The target is an N-acetyltransferase from Burkholderiales.

Target sequence: MNEHKAQDRIVHEASPTHGVFFIEREGTRVAELTYQRGPKFATIDHTWVDDAMRGTGAGRRLVDAAVAWARTEQVKLRPVCSFARAVLQRVPEYSDVL

Starting minibinder sequence: NKLKEEKKEKLREKFEKIFDKIKEKLEKNKDKLSPEDFQKLKDDLNFAYDFYYDMLEESGGDDDDLKELYKNFKKDMSEFMKKVYKNFLQ

In silico complex, binder last:
């Protein structure tokens, strides 16, 4: 059983115009991805992973959740920052939503 | 197999060393950045590192895969530092 991964639930709080995916540990947010939503795309405007969560795959799990959501909503993900865009583009599995 | 895992471990150590140097350079230049820009750059760096950590963990350890991963990591860390310098006050 992957107890470490099972303890890190991703929560999605969404409105029609924006939203956030985040991971909580004991009531404290430890990683987060926020976006602004338009009709054809969701613009990712901020991502962060707490130093204690670095190297745990939290960032990847957040993006995986956003990708699954984008597929369901039929929108594309657009990172605001070109650096973040370049990094996400290295993951072939994301190509259908970037 | 054990040889491929040893190669991955050595690459992981290289990633950590490069990341630590980049983070140190960012911290040393904190006063040349607005507090907002510093925090965003730090967040970008941590997020990118976490992606590379995961891509390395998912790698099967083939030499070509590891070489490409390392090349891309170095390129992205270099581009990150260019972004840091572009954000210097003045």
């Amino acid at each position: 059983m992957n107890e470490h991964k099972a303890q890190d639930r991703i929560v999605h709080e969404a409105s029609p115009t924006h939203g956030v995916f985040f991971i909580e540990r004991e009531g404290t947010r430890v990683a987060e991805l926020t976006y602004q939503r338009g009709p054809k795309f969701a613009t990712i405007d901020h991502t962060w992973v707490d130093d204690a969560m670095r190297g745990t795959g939290a960032g990847r799990r957040l993006v995986d959740a956003a990708v699954a959501w984008a597929r369901t909503e039929q929108v594309k993900l657009r990172p605001v920052c070109s650096f973040a865009r370049a990094v996400l583009q290295r993951v072939p599995e994301y190509s259908d939503v970037l | 197999n054990k040889l491929k895992e040893e190669k991955k471990e050595k690459l992981r150590e290289k990633f950590e060393k490069i990341f630590d140097k980049i983070k140190e350079k960012l911290e040393k230049n904190k006063d040349k950045l607005s507090p907002e820009d510093f925090q965003k750059l730090k967040d970008d760096l941590n997020f990118a590192y976490d992606f590379y950590y995961d891509m390395l963990e998912e790698s099967g350890g083939d030499d070509d895969d590891l070489k490409e991963l390392y090349k891309n990591f170095k390129k992205d860390m270099s581009e990150f530092m260019k972004k840091v310098y572009k954000n210097f006050l003045q």

All structures and binding effects described here come from computation, not from measurement.

The mutant E16D/F47D/D54W is strongly disfavored by the calculation. In the starting binder, Glu16 on helix 1 forms a salt bridge with target Arg54. On helix 2, Phe47 lies against target Thr47, Val49, Gly59 and Val63, and Asp54 rests on target Arg60. The mutant has no reliably modelled complex. A carboxylate in the largely nonpolar site of Phe47 is a likely liability, although the replacements cannot be judged separately. The starting design remains the parent sequence.

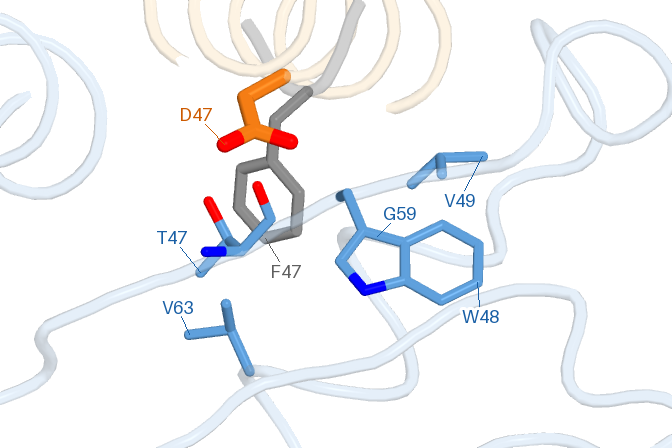
F47D, overlaid on the parent's pose near target Thr47, Val49, Gly59 and Val63, with the old side chain gray, the new one orange and target residues blue. Dashes in these pictures mark polar contacts in a single prediction; the discussion ignores those that don't recur across predictions.

With D43G/F47P/F51D, predicted binding is much weaker, and the parent sequence is kept. Binder Asp43 normally hydrogen-bonds to target His46 and leans on Trp48, while binder Phe51 covers a broad target surface that includes Val63, Val87, Leu88 and Val91. Again no dependable pose emerges. Proline may distort helix 2, and aspartate would be costly to bury among aliphatic side chains.

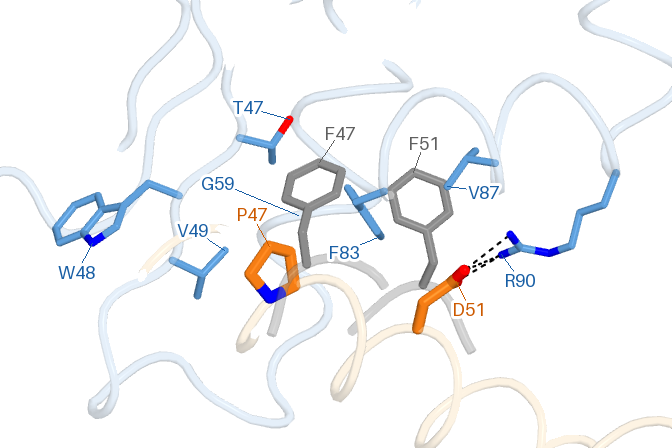
F51D and F47P, with target Thr47, Val49, Gly59 and Val87.

The single replacement D44L is predicted to be neutral and is not retained. Aspartate and leucine at this helix 2 position both touch target Phe83. Elsewhere, binder Lys83 gains a hydrogen bond to target Ser82, and binder Phe47 loses contact with target Val49. Leucine seems the more natural partner for an aromatic ring, but brings no net advantage here.

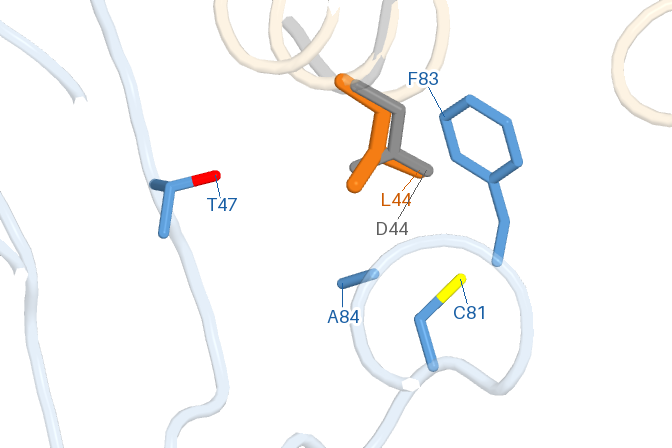
D44L, with target Thr47, Cys81, Phe83 and Ala84.

The mutant F47M/F51I/M77F is expected to be a stronger binder and becomes the parent sequence. Binder Met47 keeps the contacts with target Thr47, Val49 and Gly59 but loses Val63. Binder Ile51 covers less than phenylalanine did, meeting target Arg60, Val87 and Leu88. On helix 3, Phe77 settles against target Phe83, which methionine only grazed, and binder Tyr52 and Asp76 now reach target Val87. Closer packing along this target helix may explain the gain, though no single replacement can be credited.

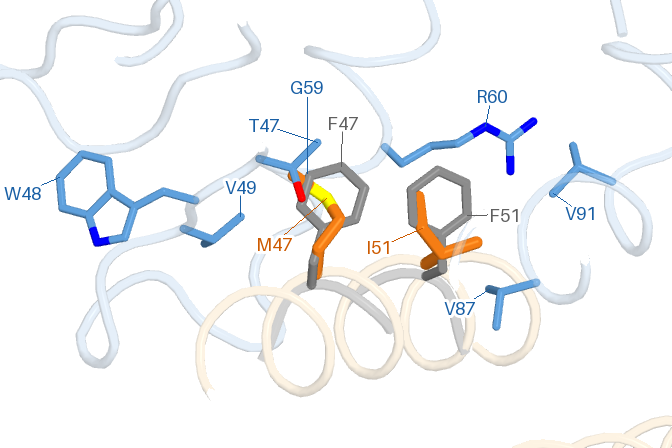
F51I and F47M, with target Thr47, Val49, Arg60 and Val87.

Restoring phenylalanine with M47F is computed to be favorable, and the replacement is carried forward. The ring gives up methionine's contact with target Val49, keeps Thr47 and Gly59, and reaches Val63 and Leu88. A large, rigid side chain appears to fill this hydrophobic site better than a flexible thioether. The preceding gain therefore probably came from F51I, M77F or both.

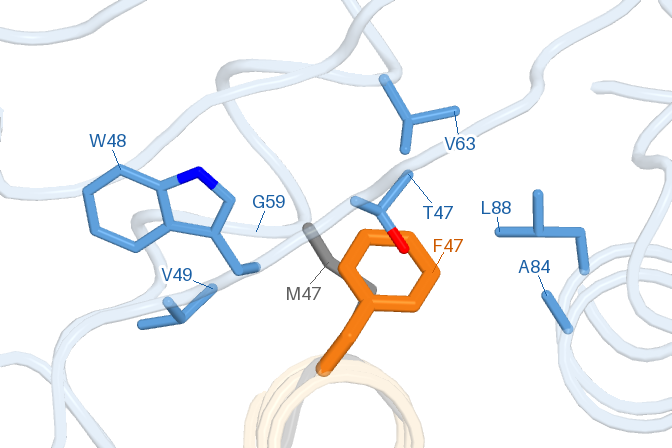
M47F, with target Thr47, Val49, Gly59, Val63 and Leu88.

D43G on its own is predicted to be deleterious, so the parent sequence stands. Binder Asp43 hydrogen-bonds to His46 and lies against Trp48 on a target strand, which glycine merely brushes. Binder Asn46 and Phe47 pick up contacts with target Val49, but binder Asp50 loses a hydrogen bond to the backbone of target Thr56. The new contacts apparently do not repay the losses.

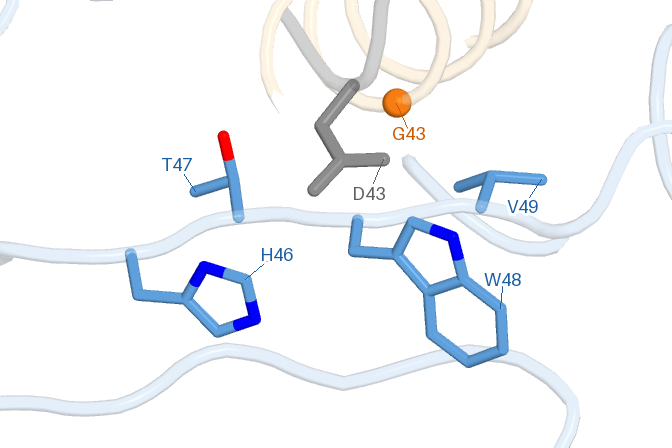
D43G, with target His46, Thr47, Trp48 and Val49.

The combination D43G/D44L/D54S is favored by the calculation and is adopted as the parent sequence. Binder Gly43 now forms a backbone-to-backbone hydrogen bond with target Val49, a residue that binder Asn46 and Phe47 also touch. Binder Leu44 rests on target Phe83, which Asp44 only skimmed in the previous parent. Binder Ser54 stays against target Arg60 without the former salt bridge. Since neither D43G nor D44L helped alone in earlier backgrounds, the benefit may come from D54S or from cooperation, with glycine letting the helix approach the strand while leucine supports it.

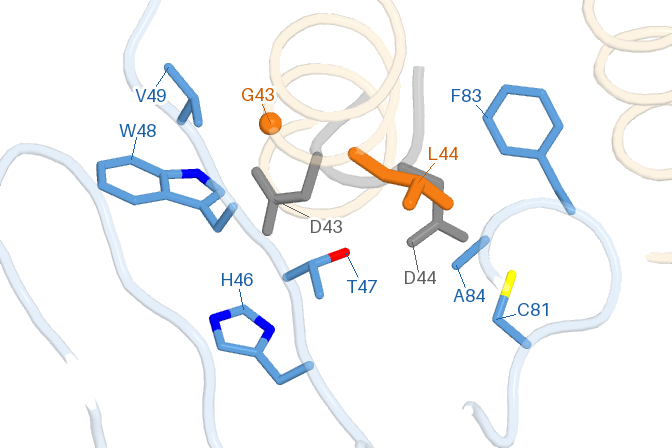
D43G and D44L, with target His46, Trp48, Val49 and Phe83.

Predicted binding is weaker with L44Y, which is set aside. The tyrosine meets target Thr47 and Cys81 but gives up leucine's contact with target Phe83. The longer, flatter side chain seems unable to occupy the same niche.

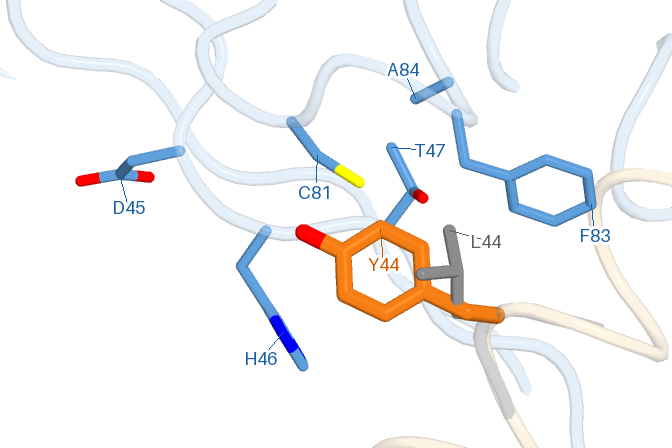
L44Y, with target Thr47, Cys81 and Phe83.

K83M, on helix 3, is predicted to be beneficial and enters the parent sequence. Binder Lys83 donates a hydrogen bond to target Ser82, whereas methionine lies against the neighboring Cys81. A plausible reading is that an exposed hydrogen bond, competing with water, is worth less than a nonpolar contact that carries no charge to desolvate.

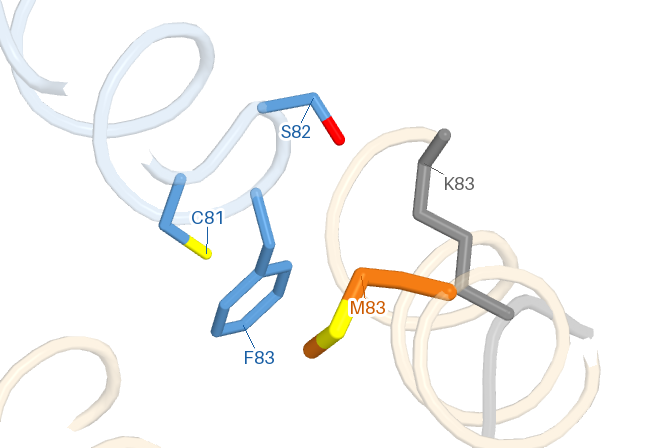
K83M, with target Cys81, Ser82 and Phe83.

The mutant L45A/D50I/N72D is expected to be a much weaker binder and is discarded. In the parent sequence, Leu45 has only a glancing contact with target Phe83, and Asn72 hydrogen-bonds to target Arg90. Binder Asp50 hydrogen-bonds to the backbone of target Gly55, Gly57, Ala58 and Gly59, where a glycine-rich loop runs into a helix. Such sites commonly cradle an anion with their amide NH groups, a role isoleucine cannot fill. This is the likeliest cause, but it is not isolated, and the mutant yields no trustworthy pose to inspect.

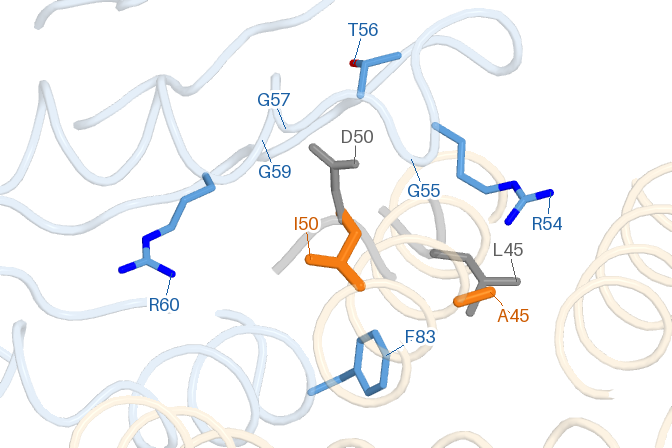
D50I and L45A, overlaid on the parent's pose near target Gly55, Gly57, Gly59 and Phe83.

For L44W/F47L/D50L, the outcome is computed to be highly unfavorable, leaving the parent sequence unchanged. Binder Trp44 leaves target Phe83 and spreads over target residues including Thr47, Pro79 and Cys81. Binder Leu47 loses target Val49 and Leu88, and binder Leu50 touches the loop without aspartate's hydrogen bonds. The backbone bond from binder Gly43 to target Val49 and the salt bridge from binder Lys42 to target Asp51 also disappear. Extra hydrophobic surface seems a poor substitute for these specific interactions.

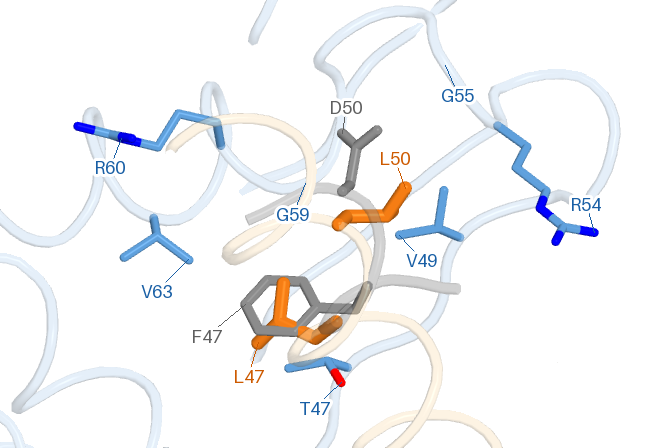
D50L and F47L, with target Val49, Arg54, Gly59 and Val63.

The calculation heavily disfavors G43I/L44F/Y49F, and none of these replacements is kept. Binder Ile43 leans on target Trp48, but the backbone bond to target Val49 is gone, as are the contacts of binder Asn46 with that residue. Binder Phe44, like tyrosine before it, trades target Phe83 for Cys81. Binder Phe49 preserves tyrosine's contact with target Arg54. The pattern suggests that bulk at positions 43 and 44 holds helix 2 away from the strand.

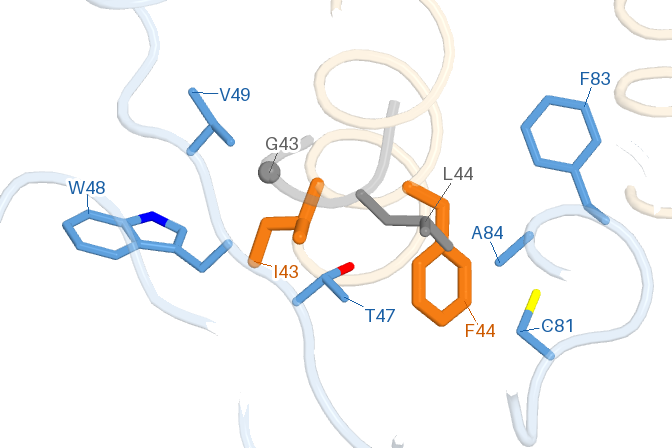
L44F and G43I, with target Trp48, Val49, Cys81 and Phe83.

Q39F/F47S/D50H is predicted to be strongly deleterious and is likewise dropped. Binder position 39 stays at the fringe of the interface with either side chain. Binder Ser47 hydrogen-bonds to target Thr47 but abandons the hydrophobic site, and binder His50 touches target Val49 and Gly59 without reproducing the bonds to the loop. Binder Gly43 also loses its bond to target Val49. Either of the central replacements could plausibly account for much of the loss.

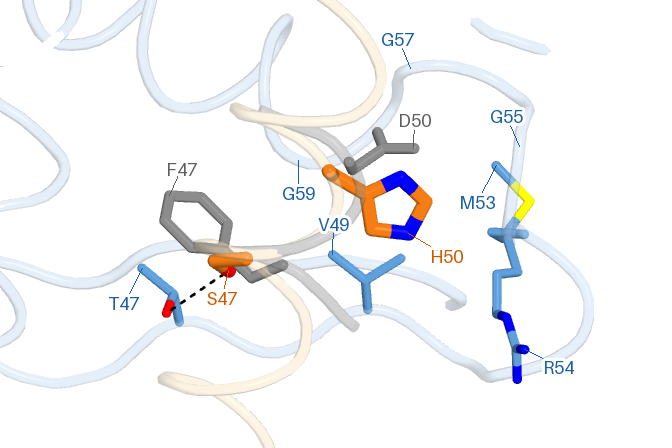
D50H and F47S, with target Thr47, Val49, Gly55 and Gly59.

The reversion G43D makes predicted binding far weaker, so glycine stays. Binder Asp43 recovers its interactions with target His46 and Trp48 but forfeits the backbone bond to Val49. On helix 3, Phe77 and Met83 lose target Phe83 and Cys81, respectively. Aspartate was preferred at this position before Leu44, Ser54 and Met83 were present. The binder now appears to sit in a way that depends on glycine's close approach.

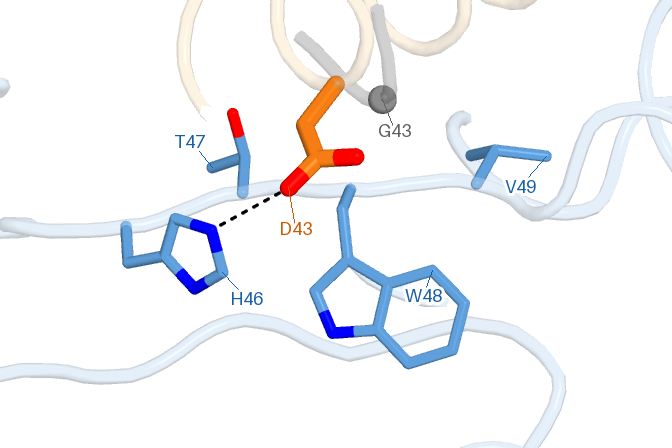
G43D, with target His46, Thr47, Trp48 and Val49.

The charge reversal D76K is computed to be very unfavorable and is not carried forward. Binder Asp76, on helix 3, touches target Val87 and forms a salt bridge with target Arg90. No credible complex is obtained with lysine, which would presumably replace that attraction with repulsion, next to a binder Lys75 that already lies near the arginine.

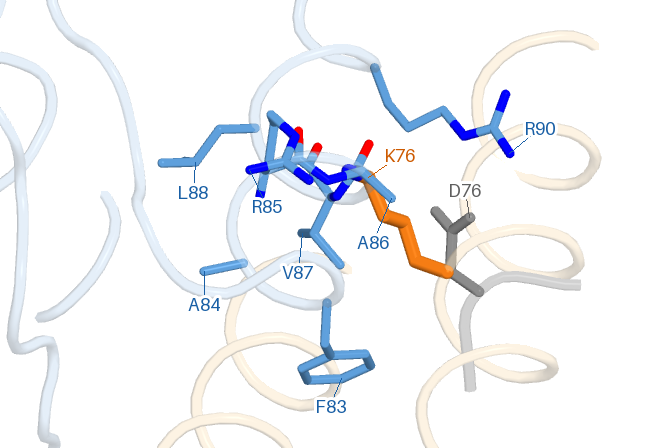
D76K, overlaid on the parent's pose near target Phe83, Val87 and Arg90.

With D76M, the mutant is expected to be a weaker binder, and aspartate is retained. Methionine keeps the contact with target Val87 and adds Phe83, while binder Tyr52 and Glu79 take up polar interactions with target Arg90. However, the original salt bridge is lost, and binder Met55 and Phe77 lose contact with target Arg90 and Phe83, respectively. The penalty is milder than for lysine, consistent with a site that prefers negative charge and tolerates positive charge least.

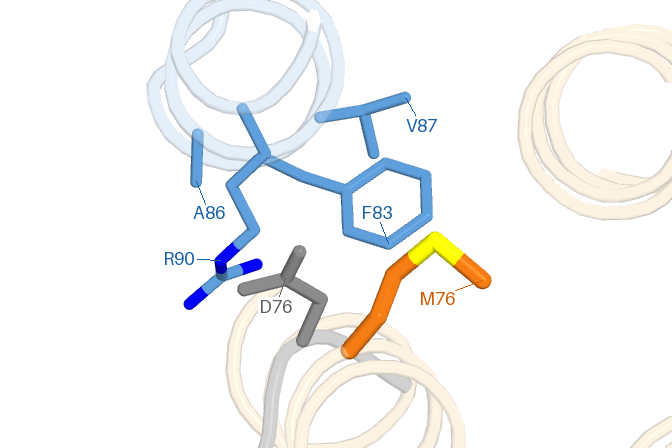
D76M, with target Phe83, Ala86, Val87 and Arg90.

A48I/Y53R/K75R is disfavored by the calculation, and the parent sequence is kept. Binder Ile48 adds target Ala84 to alanine's contacts with Phe83 and Val87, but binder Phe47 loses target Leu88, perhaps through crowding. Binder Arg53 finds no lasting partner, whereas tyrosine lay against target Gly55, and binder Asp50 loses its bond to target Gly57. Binder Arg75 leaves a positive charge beside target Arg90. The individual contributions are unresolved.

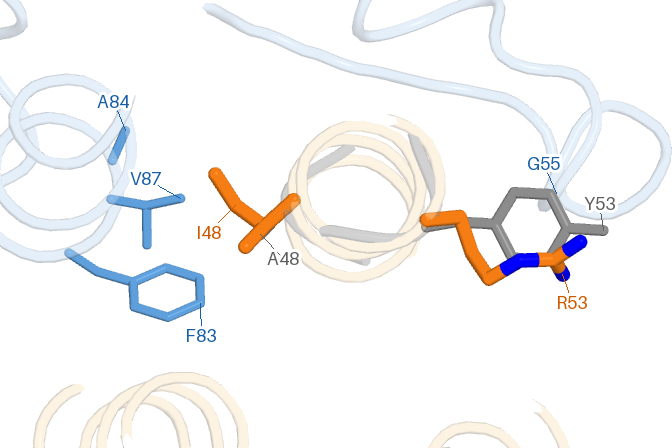
A48I and Y53R, with target Gly55, Phe83, Ala84 and Val87.

The best design carries D43G, D44L, F51I, D54S, M77F and K83M. Its interface is modelled with confidence, and its predicted binding is much stronger than that of the starting design.

Final sequence: NKLKEEKKEKLREKFEKIFDKIKEKLEKNKDKLSPEDFQKLKGLLNFAYDIYYSMLEESGGDDDDLKELYKNFKKDFSEFMKMVYKNFLQ

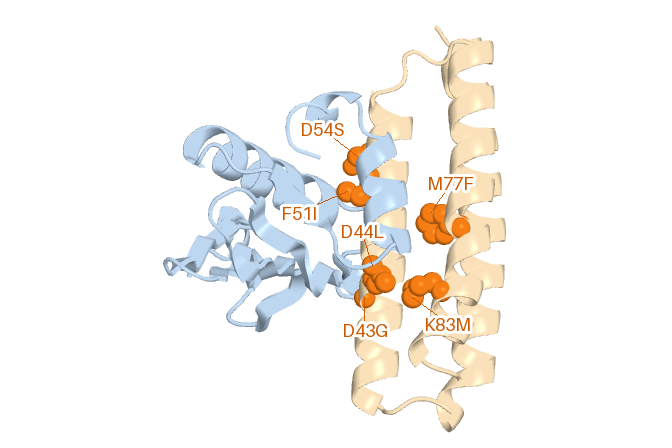
The final complex, with the target pale blue, the binder pale orange and the side chains that differ from the start as orange spheres.

Against this target, the predictions favor a binder whose helix 2 places phenylalanine at position 47, in the hydrophobic site around target Val49, Val63 and Leu88, and aspartate at position 50, against the backbone of the glycine-rich loop. Every mutant lacking Asp50 fares far worse, although each carries other replacements too. Glycine at binder position 43 permits a backbone bond to target Val49, but is favored only in a background containing Leu44 and Ser54.

Around target Cys81, Phe83 and Val87, the preferred designs present nonpolar side chains: Leu44, Ala48, Ile51, Phe77 and Met83. Complementary charges line the edges, with binder Asp76 facing target Arg90, and binder Glu16, Lys42 and Glu58 pairing with target Arg54, Asp51 and Arg60, respectively. Of these, only Asp76 is tested alone. The calculations argue against small or polar residues at binder position 47, loss of the carboxylate at 50, aromatic rings at 44, a side chain at 43 once the backbone bond has formed, and positive charge at 76.